# Mutating a nanobody against a DUF1330 protein

The target is a DUF1330 domain-containing protein from Spirochaetia: MAVEDLVGLCVTDEALYTKYREGMMPLLEKAGGYFRYDAKIQTELKSPVSHSINRIFIIGFPDQKSRDDFFSNPEYRAVRSEFFDKSVSAVSRLSQYKIEAAPGL

The starting nanobody, numbered sequentially along its chain: QWQLVESGGGLVQAGGSLRLSCTASGFTLSPFHMGWYRQTAGNEREWVAFIYKSGKIYYADSVKGRFTISRDNAKNTVYLQMNSLKPEDTAVYYCAALRPISGKLTYYWGQGTPVTVSS

The predicted pose of the binder on its target:
Amino acid sequence: MAVEDLVGLCVTDEALYTKYREGMMPLLEKAGGYFRYDAKIQTELKSPVSHSINRIFIIGFPDQKSRDDFFSNPEYRAVRSEFFDKSVSAVSRLSQYKIEAAPGL
Amino acid sequence: QWQLVESGGGLVQAGGSLRLSCTASGFTLSPFHMGWYRQTAGNEREWVAFIYKSGKIYYADSVKGRFTISRDNAKNTVYLQMNSLKPEDTAVYYCAALRPISGKLTYYWGQGTPVTVSS
Repeated sequence: MAVEDLVGLCVTDEALYTKYREGMMPLLEKAGGYFRYDAKIQTELKSPVSHSINRIFIIGFPDQKSRDDFFSNPEYRAVRSEFFDKSVSAVSRLSQYKIEAAPGL
Repeated sequence: QWQLVESGGGLVQAGGSLRLSCTASGFTLSPFHMGWYRQTAGNEREWVAFIYKSGKIYYADSVKGRFTISRDNAKNTVYLQMNSLKPEDTAVYYCAALRPISGKLTYYWGQGTPVTVSS
């Protein structure tokens, strides 16, 4: 079963965050990962957290092992440390769930 | 001219050991993350062992406990000690120096050193 994370971020440096996405995307694709949804938030109307969320996305993987392998991949962790960690002040995993198949998105 | 040169590959029987070396010329390794990769015919290169510029180390599950990566910045060299070798470890082994540049990982590859493990 596929595993999906709904994630909200407070992005503080959009240019640097864009470099993170460029560096991580080939690694994500190799792991069978995908984005189901990805949006910038202009205005929040309700939130479960006190920090702002200005980026929200769903990241998915074909199974739990593929997810775990991706996030433990030292190539990914190098990209994360150079770009993500310096461009994001808060990360909130709003939900995680399993689905039977990743539809054609 | 920047080069990574691997050495120490060869033929060894199962259960044996080899020590691979990777020496940089024309540049200094210390600011780079260093990794060992391997490739079998018809497959993509896969990472095997990784040592960050900070000294933090990661291993692929298939080699954990058998392989040891280390670096000696004074000799501008990274090593892979391979113990308890198995026939499935047969591959061409590549050294890589990595760092993100302009928003992506940039790799500097060695030429590769073949390792054959016979049963």

All structures and binding outcomes here are computed predictions, untested by experiment.

## Tyrosine in place of both Phe50 and Gly103

The binder's Phe50 lies in the CDR2 loop and Gly103 in CDR3. Their contacts are unknown, because the starting design cannot be placed reliably on the target. Does this variant retain less predicted affinity than the start?

Yes, it retains less. Its placement is also uncertain, so contacts cannot explain the loss. The start remains the running best.

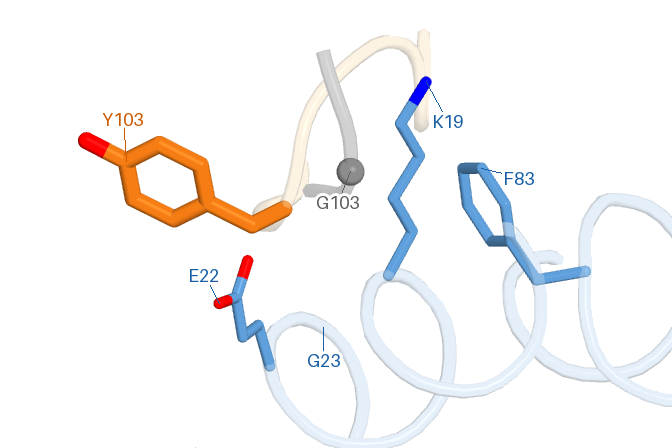
Tyrosine (orange) in place of Gly103 (gray), with target Lys19, Glu22, Gly23 and Phe83 in blue. The close-ups each come from a single predicted structure, whose polar contacts are dashed; the description keeps to bonds found in a majority of the models.

## Arginine in place of Gly103, tryptophan in place of Tyr107

Both mutations enlarge CDR3 residues with no known partners. Do they make the binder stickier to the target?

No, it is predicted to be less sticky. Replacing glycine can restrict a loop, but no dependable pose emerges to support that explanation.

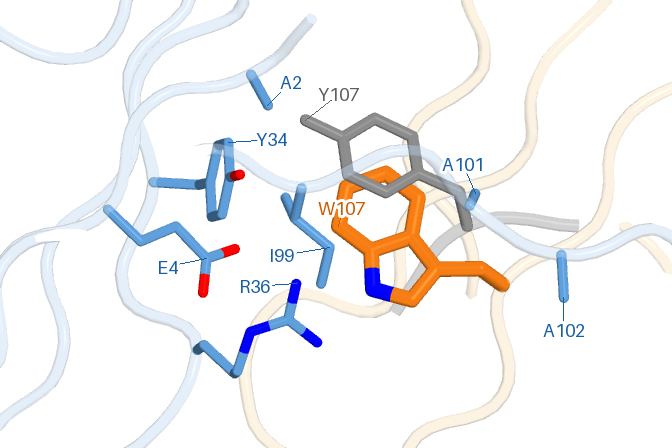
Tryptophan in place of Tyr107, with the old binder overlaid on the new pose and target Glu4, Tyr34 and Arg36 shown.

## Tryptophan in place of Phe50, asparagine in place of Leu105

A CDR2 ring grows and a greasy CDR3 residue turns polar, with the original contacts again unknown. Does the binder attach better than before?

No, it is expected to attach less well. Where it sits remains unresolved, as does the reason.

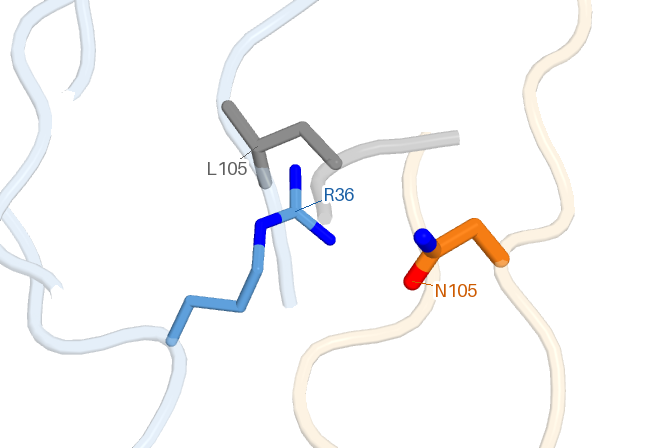
Asparagine in place of Leu105, with the old binder overlaid on the new pose and target Arg36 shown.

## Arginine in place of Tyr58, phenylalanine in place of Gly103

These mutations add charge to CDR2 and a ring to CDR3, at positions without established contacts. If we make them, do we lose affinity?

No, predicted affinity stays about the same. There is still no trustworthy pose, and we keep the starting design.

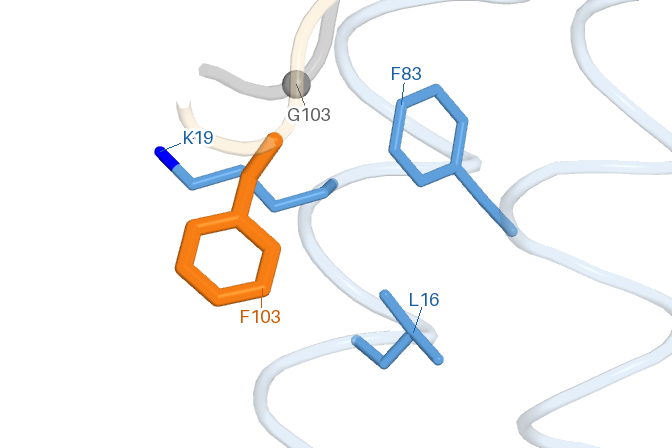
Phenylalanine in place of Gly103, with target Leu16, Lys19 and Phe83.

## Alanine in place of Pro100, arginine in place of Tyr107

CDR3 gives up a rigid proline and an aromatic ring, neither with a known partner. Does this variant gain or lose affinity?

It gains predicted affinity and becomes the running best. A credible pose appears on a helical patch, where the binder's Ala100 rests against target Glu82 and Phe83 and its Arg107 forms a salt bridge with target Glu75. The charge pair may anchor the loop, and removing proline may let it settle, but we cannot separate the two effects.

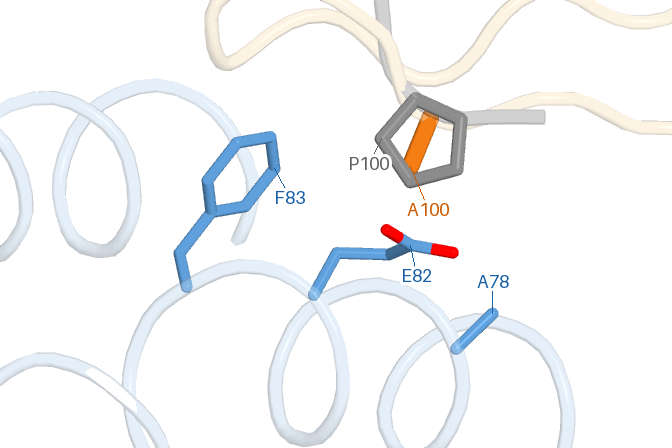
Alanine in place of Pro100, with target Ala78, Glu82 and Phe83.

## Isoleucine in place of Ala100, valine in place of Ile101

In CDR3, Ala100 meets target Glu82 and Phe83, while Ile101 only grazes that phenylalanine. If we swap in this variant, does the binder hold on any differently?

Yes, it is predicted to hold on better, and both mutations are kept. The binder's Ile100 extends the contact to target Ala78 and Val79, while Val101 has no lasting partner. Covering more nonpolar surface probably outweighs a lost hydrogen bond between binder Tyr58 and target Arg77.

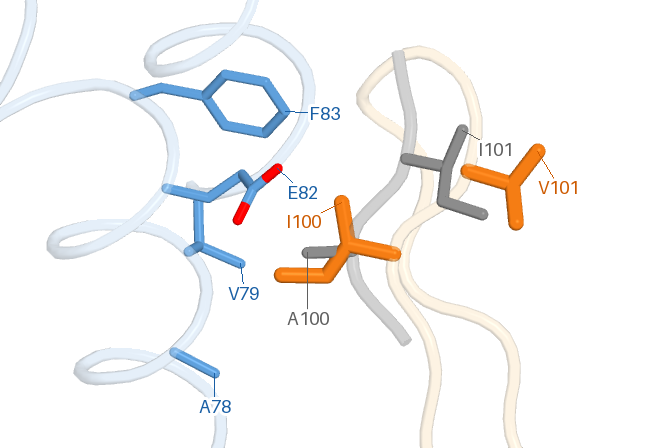
Isoleucine in place of Ala100 and valine in place of Ile101, with target Ala78, Val79, Glu82 and Phe83.

## Histidine in place of Phe50, methionine in place of Tyr58

In CDR2, Phe50 lies against target Pro74, and Tyr58 against target Arg77. Does this variant retain less affinity than the running best?

Yes, its computed affinity is lower, so we set it aside. The binder's His50 still meets target Pro74, Met58 touches target Pro74 and Arg77, and Lys53 gains a salt bridge to target Glu82. These contacts do not explain the loss, though histidine may be too polar to cover proline well.

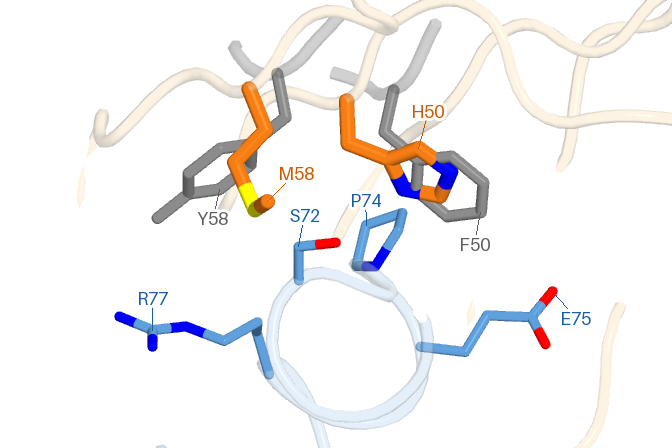
Methionine in place of Tyr58 and histidine in place of Phe50, with target Pro74, Glu75 and Arg77.

## Phenylalanine in place of Tyr52, threonine in place of Ser102

Tyr52 in CDR2 presses against target Pro74 and Ala78 and hydrogen-bonds to their backbone. Ser102 in CDR3 has no consistent contact. Do these mutations make the binder stickier?

Yes, it is modelled as stickier, and both carry forward. Without the hydroxyl, binder Phe52 loses the hydrogen bonding but keeps the packing and adds target Arg77. The binder's Thr102 brushes target Glu22, and its Lys53 pairs with target Glu82. Nonpolar fit may matter more than hydrogen bonding at position 52.

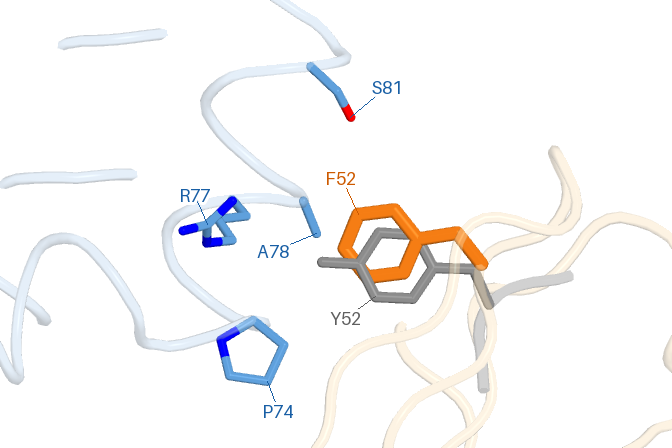
Phenylalanine in place of Tyr52, with target Pro74, Arg77, Ala78 and Ser81.

## Leucine in place of Phe52, tryptophan in place of Ile100

Phe52 in CDR2 covers target Pro74, Arg77 and Ala78, while Ile100 in CDR3 now touches target Ala78, Val79 and Phe83. After these mutations, does the binder attach better?

Yes, it is predicted to attach better and becomes the running best. Its Trp100 reaches target Glu82 as well, and Leu52 keeps target Arg77 and Ala78. The binder's Thr102 gains a hydrogen bond to target Glu22, His33 meets target Glu82 and Phe50 meets target Glu75, although Leu105 leaves target Val79. A broad ring in one loop and a smaller residue in the other may seat the whole binding face more snugly.

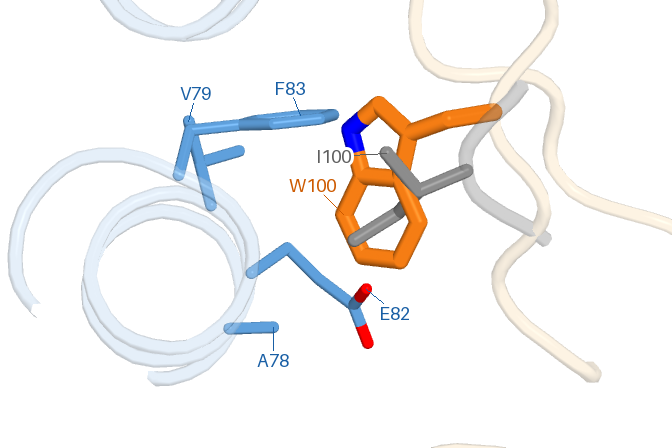
Tryptophan in place of Ile100, with target Ala78, Val79, Glu82 and Phe83.

## Arginine in place of Tyr58, methionine in place of Leu105

Tyr58 in CDR2 leans on target Pro74 and Arg77, and Leu105 in CDR3 on target Glu75. If we replace them, do we lose affinity?

Yes, predicted affinity falls, and the running best stands. The binder's Met105 reaches target Ala78 and Val79, but Arg58 brings a like charge beside target Arg77. The pose shifts, separating binder framework residues Tyr37 and Glu44 from target Glu75 and Lys30, respectively. Repulsion plausibly matters in this pose; the earlier Arg58 variant, which changed little, had no settled pose to disturb.

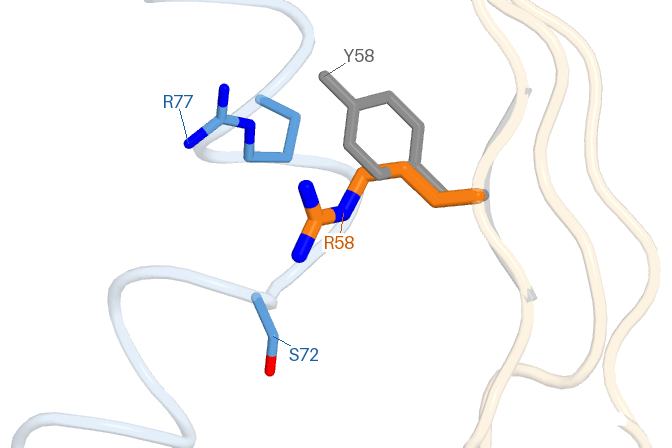
Arginine in place of Tyr58, with the old binder overlaid on the new pose and target Ser72 and Arg77 shown.

## Glutamate in place of Phe50, isoleucine in place of Leu52

In CDR2, Phe50 touches target Pro74 and Glu75, and Leu52 touches target Arg77 and Ala78. Does this variant gain or lose affinity?

It loses a great deal of predicted affinity and is dropped. The binder's Glu50 forms a salt bridge with target Arg77, but Ile52 only skims target Ser81. The binder moves, and its Tyr37 and Glu44 again lose their partners. A new charge pair apparently cannot repay that disruption.

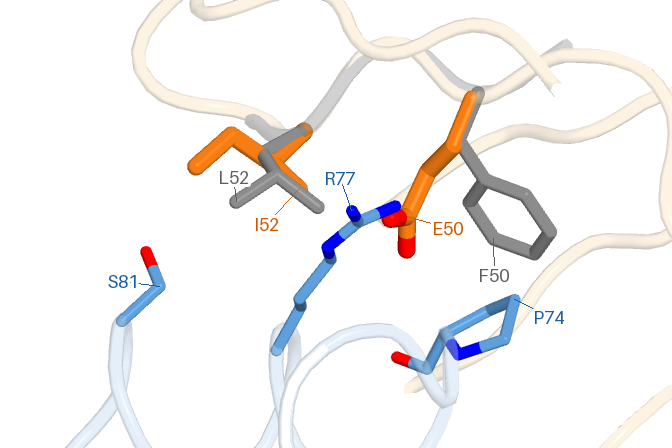
Glutamate in place of Phe50 and isoleucine in place of Leu52, with the old binder overlaid on the new pose and target Pro74, Arg77 and Ser81 shown.

## Arginine in place of Phe50, phenylalanine in place of Lys104

Phe50 in CDR2 sits against target Pro74 and Glu75, whereas Lys104 in CDR3 hardly reaches target Glu22. With this variant, does the binder hold on any differently?

Yes, its predicted hold is far weaker, so neither mutation stays. No reliable pose remains. Both charges have now fared badly at position 50, suggesting a preference for a nonpolar residue, though each came with another mutation.

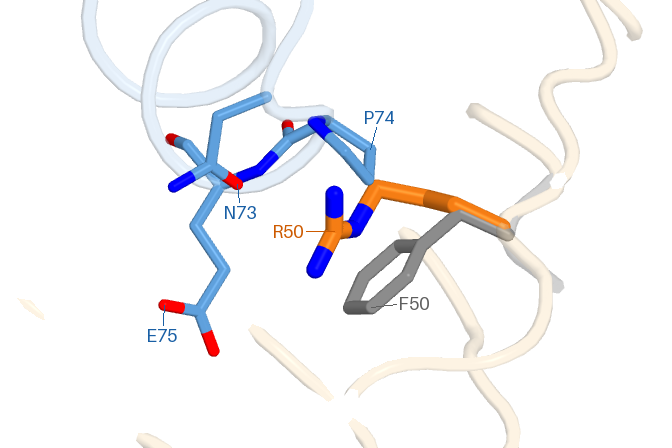
Arginine in place of Phe50, with the variant overlaid on the earlier pose and target Asn73, Pro74 and Glu75 shown.

## Valine in place of Leu98, serine in place of Thr102

In CDR3, Leu98 contacts target Glu75 and Thr102 hydrogen-bonds to target Glu22. Each mutation removes one carbon. Does this variant retain less affinity than the running best?

Yes, far less in the prediction, and it is discarded. Neither new residue keeps a stable contact, and binder Trp100 trades target Ala78 for Glu22 and Gly23. Even conservative trimming seems able to unsettle this loop.

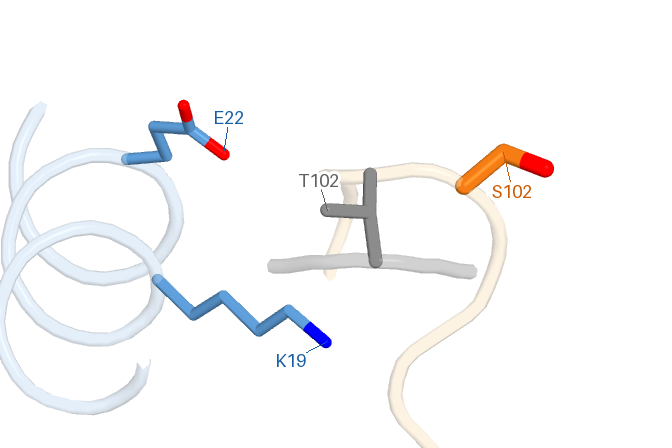
Serine in place of Thr102, with target Lys19 and Glu22.

## Asparagine in place of Lys53, tryptophan in place of Tyr58

In CDR2, Lys53 forms a salt bridge with target Glu82 but lies near the like-charged target Lys86. The binder's Tyr58 covers target Pro74 and Arg77. Do these mutations make the binder stickier?

No, it is predicted to be much less sticky, and we keep neither. Its placement becomes uncertain. Losing the salt bridge may cost more than easing the repulsion saves, or tryptophan may be too bulky here.

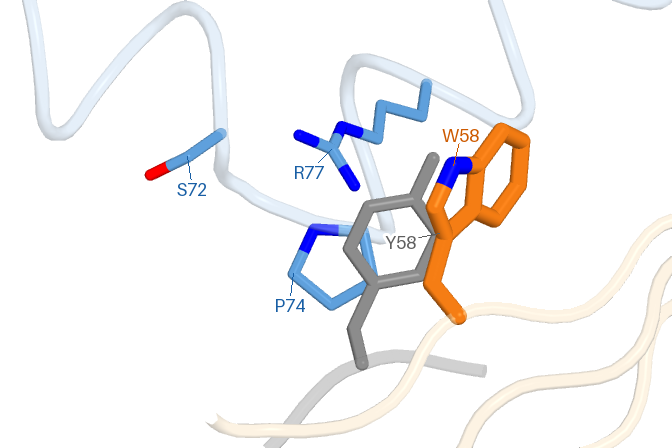
Tryptophan in place of Tyr58, with target Ser72, Pro74 and Arg77.

## Glutamine in place of His33, tyrosine in place of Arg107

His33 in CDR1 touches target Ala78 and hydrogen-bonds to target Glu82, while Arg107 in CDR3 pairs with target Glu75. Does the mutated binder attach better than before?

No, it is expected to attach far less well and is set aside. It has no dependable pose, perhaps because its links to both glutamates are altered at once.

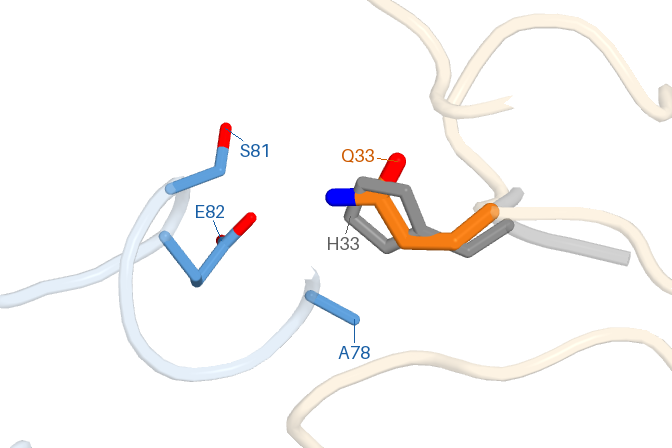
Glutamine in place of His33, with target Ala78, Ser81 and Glu82.

## Lysine in place of Thr102, histidine in place of Leu105

In CDR3, Thr102 hydrogen-bonds to target Glu22 and Leu105 lies against target Glu75. If we make these mutations, do we lose affinity?

Yes, computed affinity falls sharply, and the running best stays. Neither new residue engages the target steadily, and binder Glu44 loses its salt bridge to target Lys30. A nearby glutamate does not guarantee lysine a partner; reach and direction probably matter too.

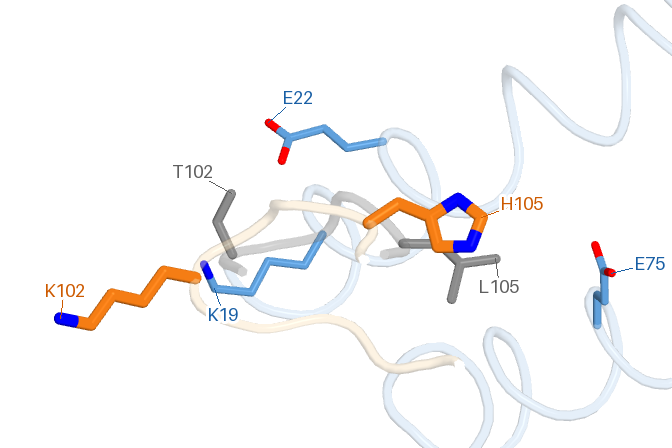
Lysine in place of Thr102 and histidine in place of Leu105, with target Lys19, Glu22 and Glu75.

## Glycine in place of Thr102, tyrosine in place of Arg107

These CDR3 residues supply a hydrogen bond to target Glu22 and a salt bridge to target Glu75, respectively. Does this variant gain or lose affinity?

It loses heavily in predicted affinity and is not kept. The binder's Gly102 has no lasting contact, and Tyr107 hydrogen-bonds to target Glu75. A neutral hydroxyl is probably a poor substitute for the charge pair, and glycine may loosen the loop.

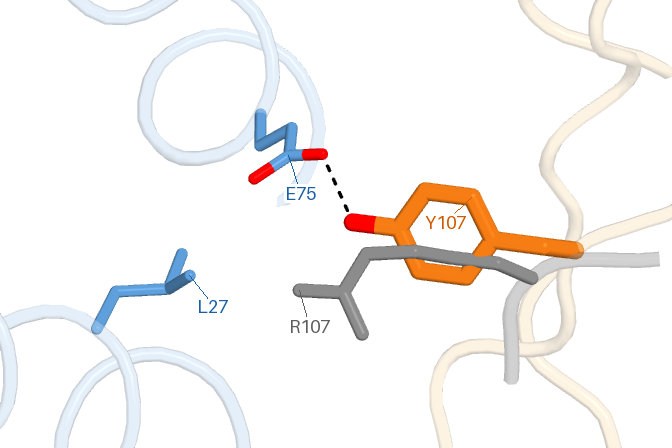
Tyrosine in place of Arg107, with target Leu27 and Glu75.

## Methionine in place of Thr102, lysine in place of Arg107

The same CDR3 links to target Glu22 and Glu75 are involved, with position 107 staying positive. If we swap in this variant, does the binder hold on any differently?

Yes, its modelled hold is much weaker, so we drop it. The binder's Lys107 preserves the salt bridge, but Met102 finds no steady partner, and the Gly103 backbone loses its hydrogen bond to target Glu22. Detachment there may explain the loss, though lysine could share the blame.

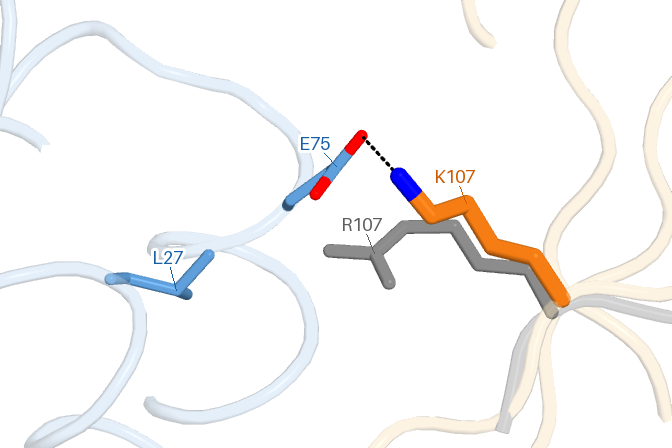
Lysine in place of Arg107, with target Leu27 and Glu75.

## Tyrosine in place of Leu52, valine in place of Trp100

Leu52 in CDR2 meets target Arg77 and Ala78, and Trp100 in CDR3 spans target Ala78, Val79, Glu82 and Phe83. Does this variant retain less affinity than the running best?

Yes, it is predicted to retain far less and is rejected. The binder's Tyr52 hydrogen-bonds to the backbone of target Pro74, but Val100 misses target Glu82, and His33 loses both target Ala78 and Glu82. Moving bulk from position 100 to position 52 may lift CDR1 off the helix.

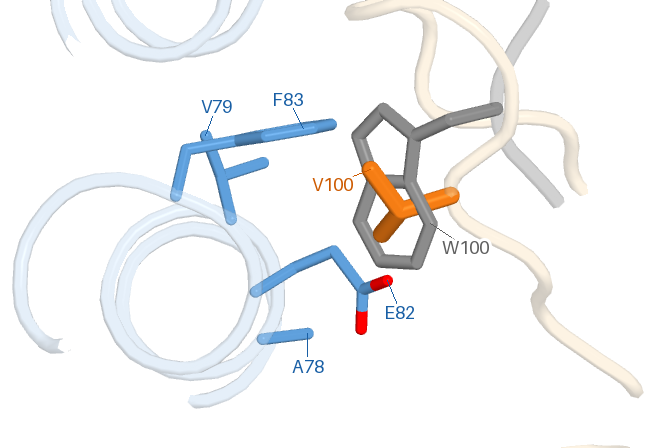
Valine in place of Trp100, with target Ala78, Val79, Glu82 and Phe83.

## The overall best design and what this target wants

The best design has leucine in place of Tyr52, tryptophan in place of Pro100, valine in place of Ile101, threonine in place of Ser102 and arginine in place of Tyr107. It is predicted to bind far better than the start, with moderate confidence in its interface.

Its sequence: QWQLVESGGGLVQAGGSLRLSCTASGFTLSPFHMGWYRQTAGNEREWVAFILKSGKIYYADSVKGRFTISRDNAKNTVYLQMNSLKPEDTAVYYCAALRWVTGKLTRYWGQGTPVTVSS

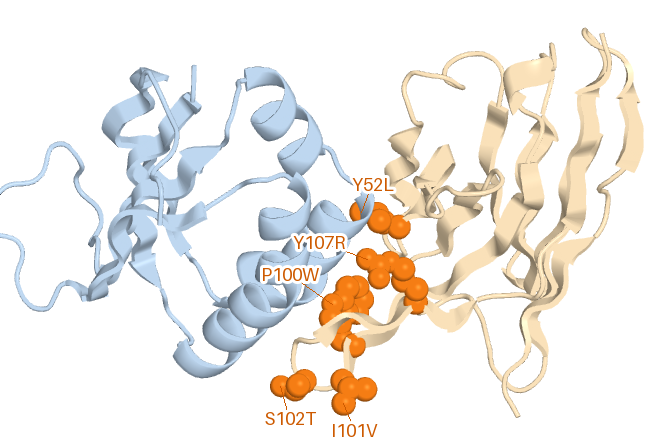
The whole final complex, with the target pale blue, the binder pale orange and side chains that differ from the start as orange spheres.

Because the mutations come in pairs, preferences at single positions are inferences. The predictions favor a large hydrophobic residue at binder position 100, ideally tryptophan, over target Ala78, Val79, Glu82 and Phe83. Around target Pro74, Arg77 and Ala78, they favor the binder's aromatic Phe50 and Tyr58 alongside the smaller Leu52.

They also favor partners for the target's glutamates. Target Glu75 takes a positive charge from binder Arg107, a hydrogen bond from Tyr37 and nonpolar cover from Leu98 and Leu105. Target Glu22 takes hydrogen bonds from binder Thr102 and the Gly103 backbone, and target Glu82 pairs with binder His33 and Lys53. The binder's framework adds a salt bridge from Glu44 to target Lys30.

In the binder, the predictions argue against charge at position 50, a positive residue at 58 beside target Arg77, shrinking Leu98 or Trp100, and replacing Thr102 or Arg107. They favor preserving this network over adding a salt bridge or hydrogen bond that disturbs it.